A tryptophan on a helix, flanked by a proline and an isoleucine, forms a hydrophobic landmark on the DUF732 domain-containing protein of Mycobacterium sp. 1465703.0, the target of this nanobody. All structures and outcomes here are computed predictions, not laboratory measurements.

Target sequence: MEYVYDVMVRRHYNFANPDEAVKYGYGICDNLRGNASYAQIMGDVKRDVMPNDEFAANYLVSYAVNLLCPAQIWQLRNSAAGYQPPAQ

Starting nanobody: EVQLVESGGGLVQPGGSLRLSCVGSGRISDDAILGWYRQAPGQEPEFLARINSSGSTVYADSVKGRFTISRDLAKSTVYLQMDYLKPEDTAVYYCNAADEDFFPLAWGQGTQVTVSS

Structure prediction before any mutation:
Amino acid sequence: MEYVYDVMVRRHYNFANPDEAVKYGYGICDNLRGNASYAQIMGDVKRDVMPNDEFAANYLVSYAVNLLCPAQIWQLRNSAAGYQPPAQ
Amino acid sequence: EVQLVESGGGLVQPGGSLRLSCVGSGRISDDAILGWYRQAPGQEPEFLARINSSGSTVYADSVKGRFTISRDLAKSTVYLQMDYLKPEDTAVYYCNAADEDFFPLAWGQGTQVTVSS
Repeated sequence: MEYVYDVMVRRHYNFANPDEAVKYGYGICDNLRGNASYAQIMGDVKRDVMPNDEFAANYLVSYAVNLLCPAQIWQLRNSAAGYQPPAQ
Repeated sequence: EVQLVESGGGLVQPGGSLRLSCVGSGRISDDAILGWYRQAPGQEPEFLARINSSGSTVYADSVKGRFTISRDLAKSTVYLQMDYLKPEDTAVYYCNAADEDFFPLAWGQGTQVTVSS
């Protein structure tokens, strides 16, 4: 599964195993269908998962939606409009 | 920030072909996820095709065997070859890229495809 490769192998999030990574990814999809915004989902990811910088959280959110629930990609895009990452 | 620009849309007769292009304003990494979507008036957006970071491709059933996604990373470009076009393919077509450098997401403005006799 491409999602597991990207999340568990290319990136090293603190999921205990591939099944937990997959469950979490589909949880993002469910929240998006429930009208959670990109900002809300990013906030949840940054609380739940490490590493939790803006880019690491965005990678997980973006790849979960693109790979697990591409039908929800428009909802993600629309709610992300105007989002600004913290300045460094 | 990276922007995507679609081109190649237009008016075509049923049974005809079009090739859409999507060019990034900056580098698209070889492990990016690249995709095509469409939206017809009054319809929800539809996923069409994706190239995974591994290079493997995925197609929606509605377009399998008719549409082909490809990429040219040297040109920062993704393509959608559309063959055997039907009136039902009439929509605005959008490309999308997911990459760690694209924050939050990169999208195109869309290109209109109209299939009509």

Numbering runs sequentially along each chain, without an antibody scheme. The binder's framework covers target Pro70, Ile73 and Trp74, CDR2 meets target Glu2, and CDR1 and CDR3 converge on target Tyr63. Each mutant is compared with the parent sequence, the best design so far.

## Mutant 1

What does D31H/P104L, in CDR1 and CDR3, do?

Result: Predicted affinity rises, and both substitutions are kept. His31 retains contact with target Arg10 and adds hydrogen bonds to it and, through its backbone, to Tyr63. Leu104 still touches target Tyr38 but gives up proline's contacts with Ala80 and Asn58.

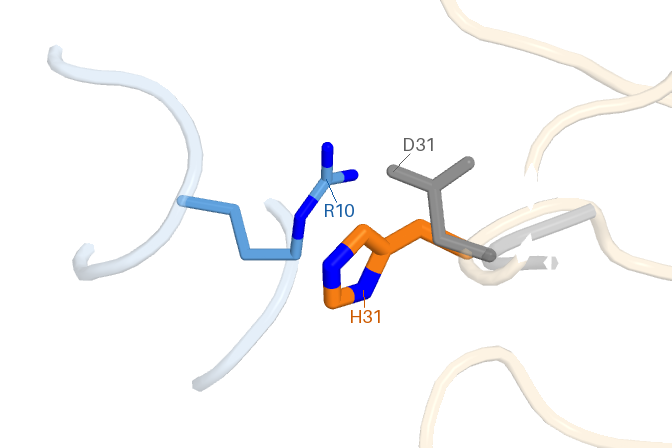
D31H beside target Arg10, with the old side chain gray, the new orange and target residues blue. These views use one predicted model apiece and draw its polar contacts as dashes; some don't hold up in repeat predictions, and the text doesn't count them.

## Mutant 2

How does S53Y/S54N/L105S fare?

Result: It ranks far lower, with no reliable placement. In the parent sequence, both CDR2 serines hydrogen-bond to target Glu2, and Leu105 touches target Ile73. Crowding in CDR2 or lost hydrophobic contact could be responsible.

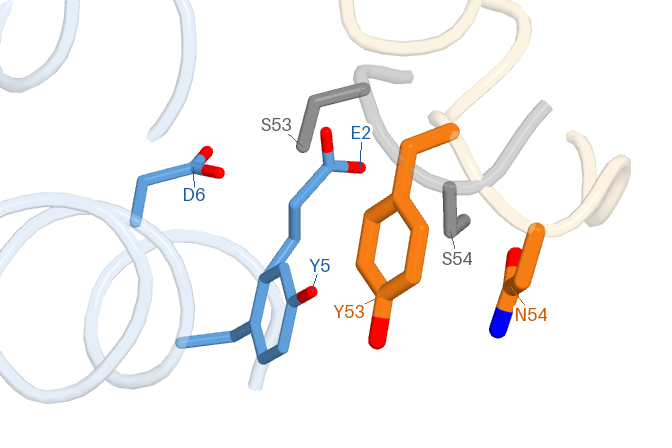
S53Y and S54N near target Glu2, Tyr5 and Asp6.

## Mutant 3

What follows from F102M in CDR3?

Result: Predicted binding is reduced. The backbone hydrogen bond to target Asn58 survives, while binder Ser54 loses one to target Glu2. The local contacts do not explain the drop.

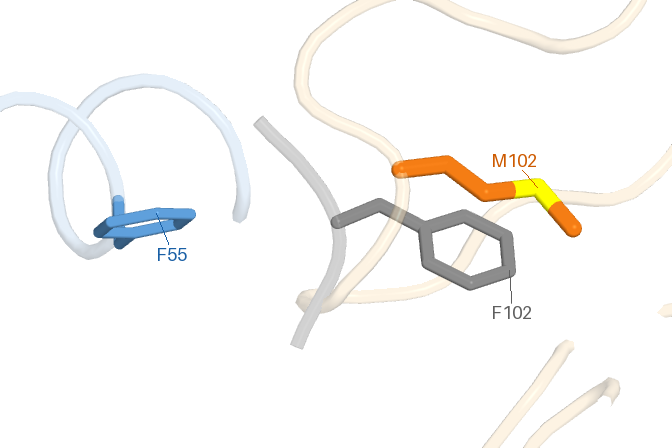
F102M near target Phe55.

## Mutant 4

What about S53D/A98G/F102W?

Result: Predicted affinity falls sharply, and the binding mode is uncertain. Asp53 may be repelled by target Glu2 and Asp6, the serine's hydrogen-bond partners, while Gly98 removes a methyl group beside target Tyr63.

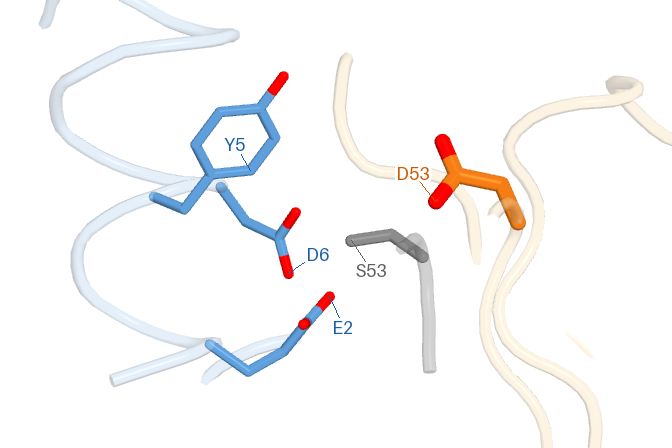
S53D overlaid on the parent pose, near target Glu2, Tyr5 and Asp6.

## Mutant 5

Where does S53H/A98L rank?

Result: Far lower, without a dependable model of the complex. Both substitutions enlarge small residues, one facing target Glu2 and Asp6, the other Tyr63, so either might disturb the fit.

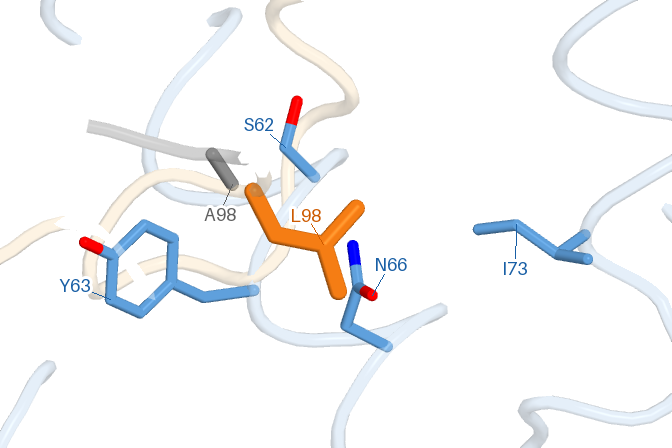
A98L overlaid on the parent pose, near target Ser62, Tyr63, Asn66 and Ile73.

## Mutant 6

What happens with S54R/A98L/L104P?

Result: Predicted binding is greatly reduced. The replaced residues contact target Glu2, Tyr63 and Tyr38 respectively, but the mutant cannot be placed reliably, leaving the cause unclear.

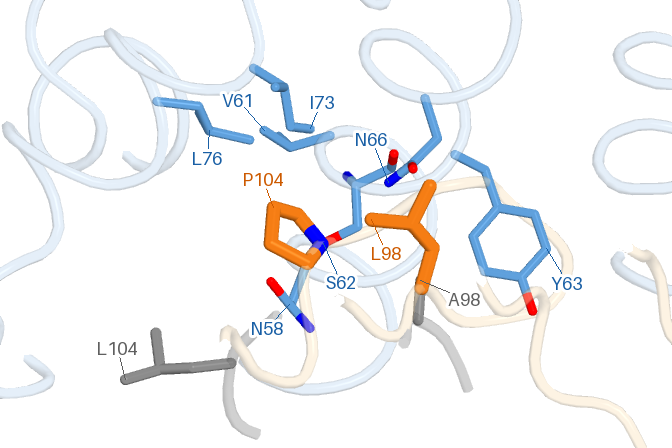
A98L and L104P overlaid on the parent pose, with target residues including Asn58, Ser62 and Tyr63.

## Mutant 7

How does I33L/N96Y/L105F compare?

Result: It ranks lower. Leu33 preserves isoleucine's contacts in CDR1. In CDR3, Tyr96 keeps the hydrogen bond to target Asn66 and adds packing, and Phe105 reaches beyond target Ile73 to Ser62, Leu76 and Arg77. However, the CDR2 serines lose hydrogen bonds to target Glu2 and Asp6, perhaps outweighing those gains.

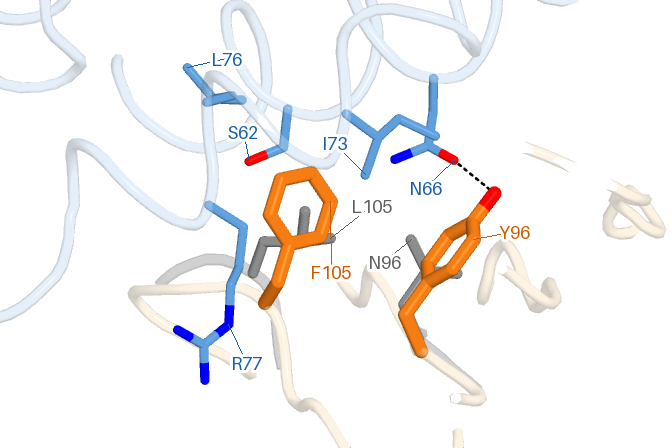
L105F and N96Y among target Ser62, Asn66, Ile73, Leu76 and Arg77.

## Mutant 8

What does A98L do alone?

Result: It is expected to reduce affinity greatly, and no trustworthy arrangement emerges. Ala98 sits against target Tyr63, and in this parent sequence a larger side chain seems hard to accommodate.

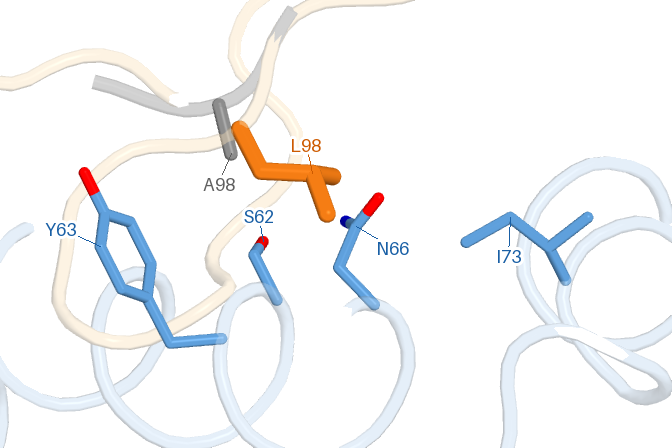
A98L overlaid on the parent pose, beside target Ser62, Tyr63, Asn66 and Ile73.

## Mutant 9

What is the effect of R50Y/A98I?

Result: Predicted affinity falls steeply. Tyr50 in CDR2 stays against target Leu67 but loses arginine's hydrogen bond to the Asn66 backbone. Ile98 adds contact with target Ser62 and Asn66, yet binder His31, Ser53 and Ser54 lose hydrogen bonds, suggesting a shifted fit.

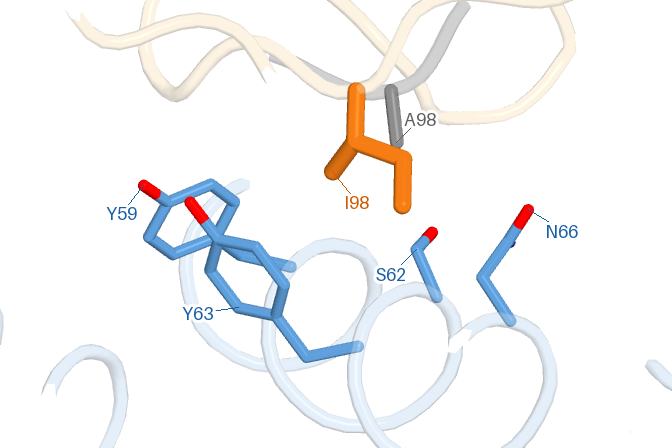
A98I among target Tyr59, Ser62, Tyr63 and Asn66.

## Mutant 10

How does S54R/A98L/L105F fare?

Result: Predicted binding is improved, making this the parent sequence. Arg54 replaces serine's hydrogen bonds to target Glu2 with a salt bridge. Leu98 spreads from target Tyr63 onto Ser62, Asn66 and Leu67, and Phe105 touches target Arg77 as well as Ile73. Since A98L alone ranks far lower, its effect appears to depend on the accompanying substitutions.

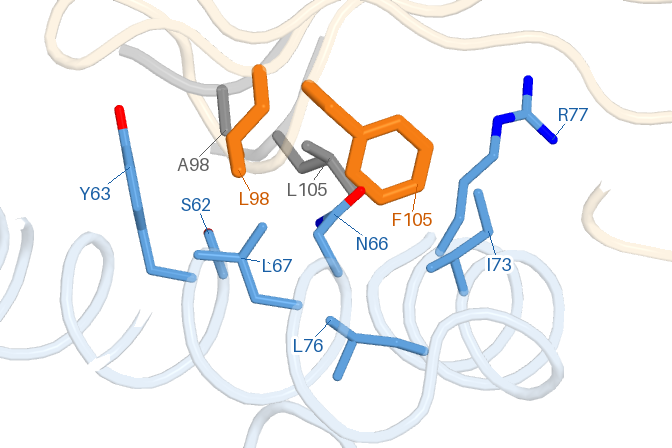
A98L and L105F with target residues including Tyr63, Leu67, Ile73 and Arg77.

## Mutant 11

What about R54K/F102M?

Result: It ranks lower. Lys54 keeps the positive charge but not the salt bridge to target Glu2, perhaps for want of arginine's reach. Met102 only grazes target Asn58, losing the backbone hydrogen bond. Either change could contribute.

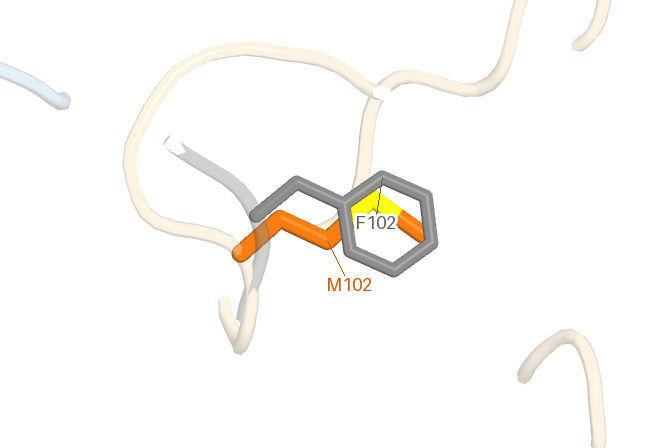
F102M, with no target residue near enough to draw.

## Mutant 12

What does S53H/F102I do?

Result: Predicted affinity falls. His53 reaches target Tyr5, whereas Ser53 now has no stable partner. That apparently cannot offset the hydrogen bonds lost from position 102 to target Asn58 and from binder His31 to target Arg10.

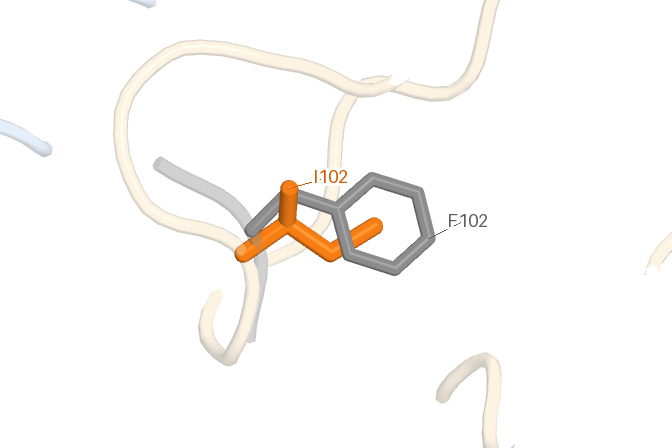
F102I, with no target residue in drawing range.

## Mutant 13

How does R50W/N52A/L98F compare?

Result: It is expected to reduce affinity. Trp50 broadens its contacts to target Glu2 and Pro70, but Ala52 cannot keep asparagine's hydrogen bond to Glu2. Phe98 loses leucine's contacts with target Asn66 and Leu67, possibly because a flat ring fits less well.

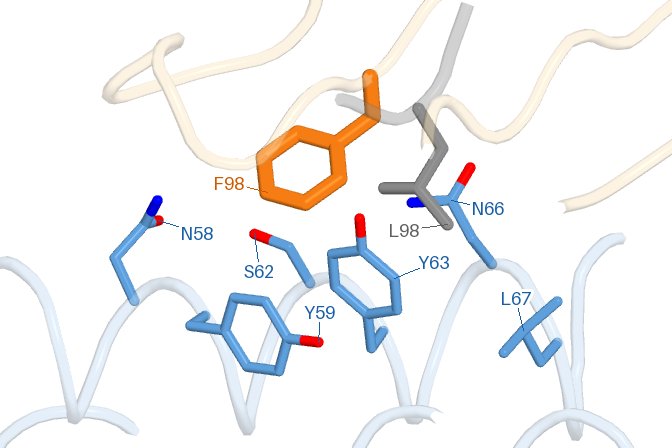
L98F with target residues including Ser62, Tyr63, Asn66 and Leu67.

## Mutant 14

What happens with N52S/R54L/L98V?

Result: Predicted binding is reduced. Ser52 preserves the hydrogen bond to target Glu2, but Leu54 offers that acid only nonpolar contact in place of a salt bridge. The shorter Val98 no longer reaches target Leu67.

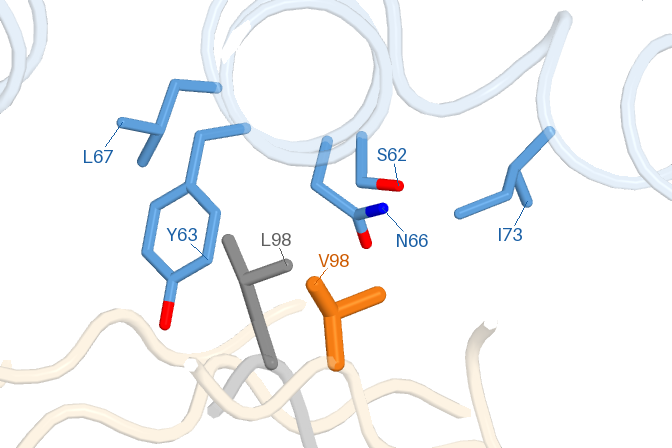
L98V among target Ser62, Tyr63, Asn66, Leu67 and Ile73.

## Mutant 15

What does F102I do alone?

Result: It ranks lower. Backbone hydrogen bonds disappear between position 102 and target Asn58, and between binder Glu100 and target Tyr63. As methionine also ranks lower, phenylalanine may help shape CDR3.

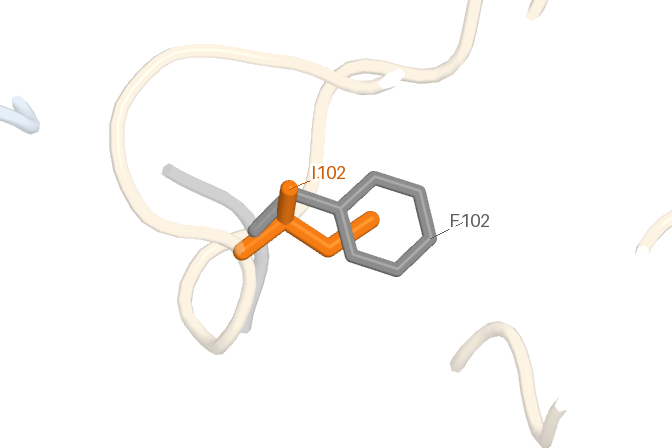
F102I, with no target residue close enough to show.

## Mutant 16

What follows from N96T in CDR3?

Result: It is expected to enhance affinity and is kept. Thr96 gives up the hydrogen bond to target Asn66 and makes no lasting target contact. The benefit may be indirect: binder Tyr37 gains a hydrogen bond to the target Pro70 backbone, and the binder Leu104 backbone gains one to target Ser62.

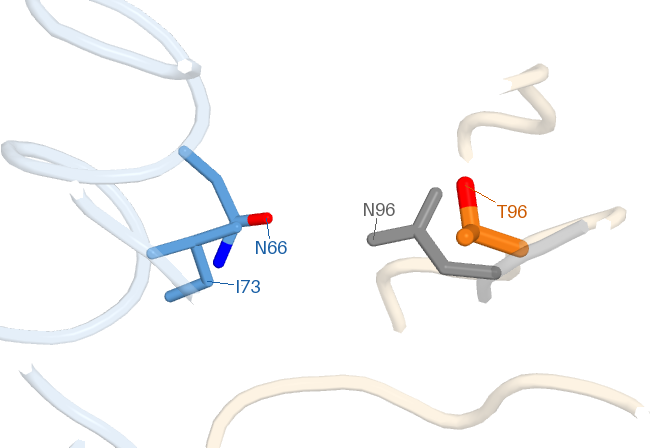
N96T near target Asn66 and Ile73.

## What the target wants

The best design is mutant 16, carrying D31H/S54R/N96T/A98L/P104L/L105F. It ranks far higher than the start, and its interface is predicted with confidence.

Final sequence: EVQLVESGGGLVQPGGSLRLSCVGSGRISDHAILGWYRQAPGQEPEFLARINSRGSTVYADSVKGRFTISRDLAKSTVYLQMDYLKPEDTAVYYCTALDEDFFLFAWGQGTQVTVSS

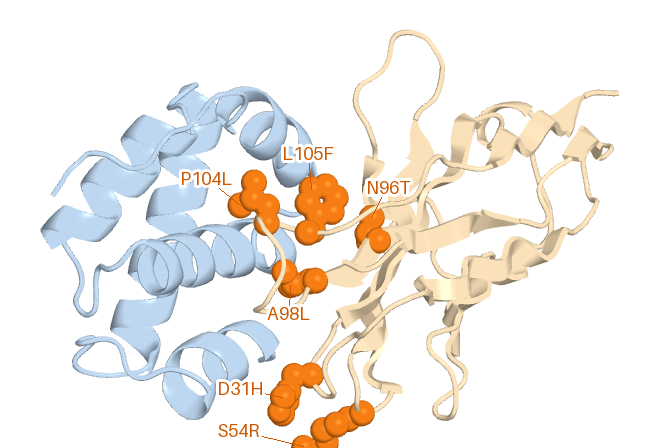
The final complex, with the target pale blue, the binder pale orange and substituted side chains as orange spheres.

The predictions favor aromatic cover for the target's Pro70, Ile73 and Trp74 patch, supplied by binder Tyr37, Phe47, Phe105 and Trp107. Binder Leu104 lies against target Tyr38 and Leu76, and binder Leu98 against target Tyr63 and Leu67, although Leu98 is favored only alongside Arg54 and Phe105.

Polar partners complete the interface: binder Glu100 pairs with target Arg10 and Arg11, and binder Asn52 hydrogen-bonds to target Glu2. The predictions also favor keeping binder Arg54, Thr96 and Phe102, though none holds a steady target contact in the final model.

They argue against replacing Phe102 with methionine or isoleucine, enlarging position 98 to leucine on its own and, less certainly because these never come singly, placing bulky or acidic residues at position 53.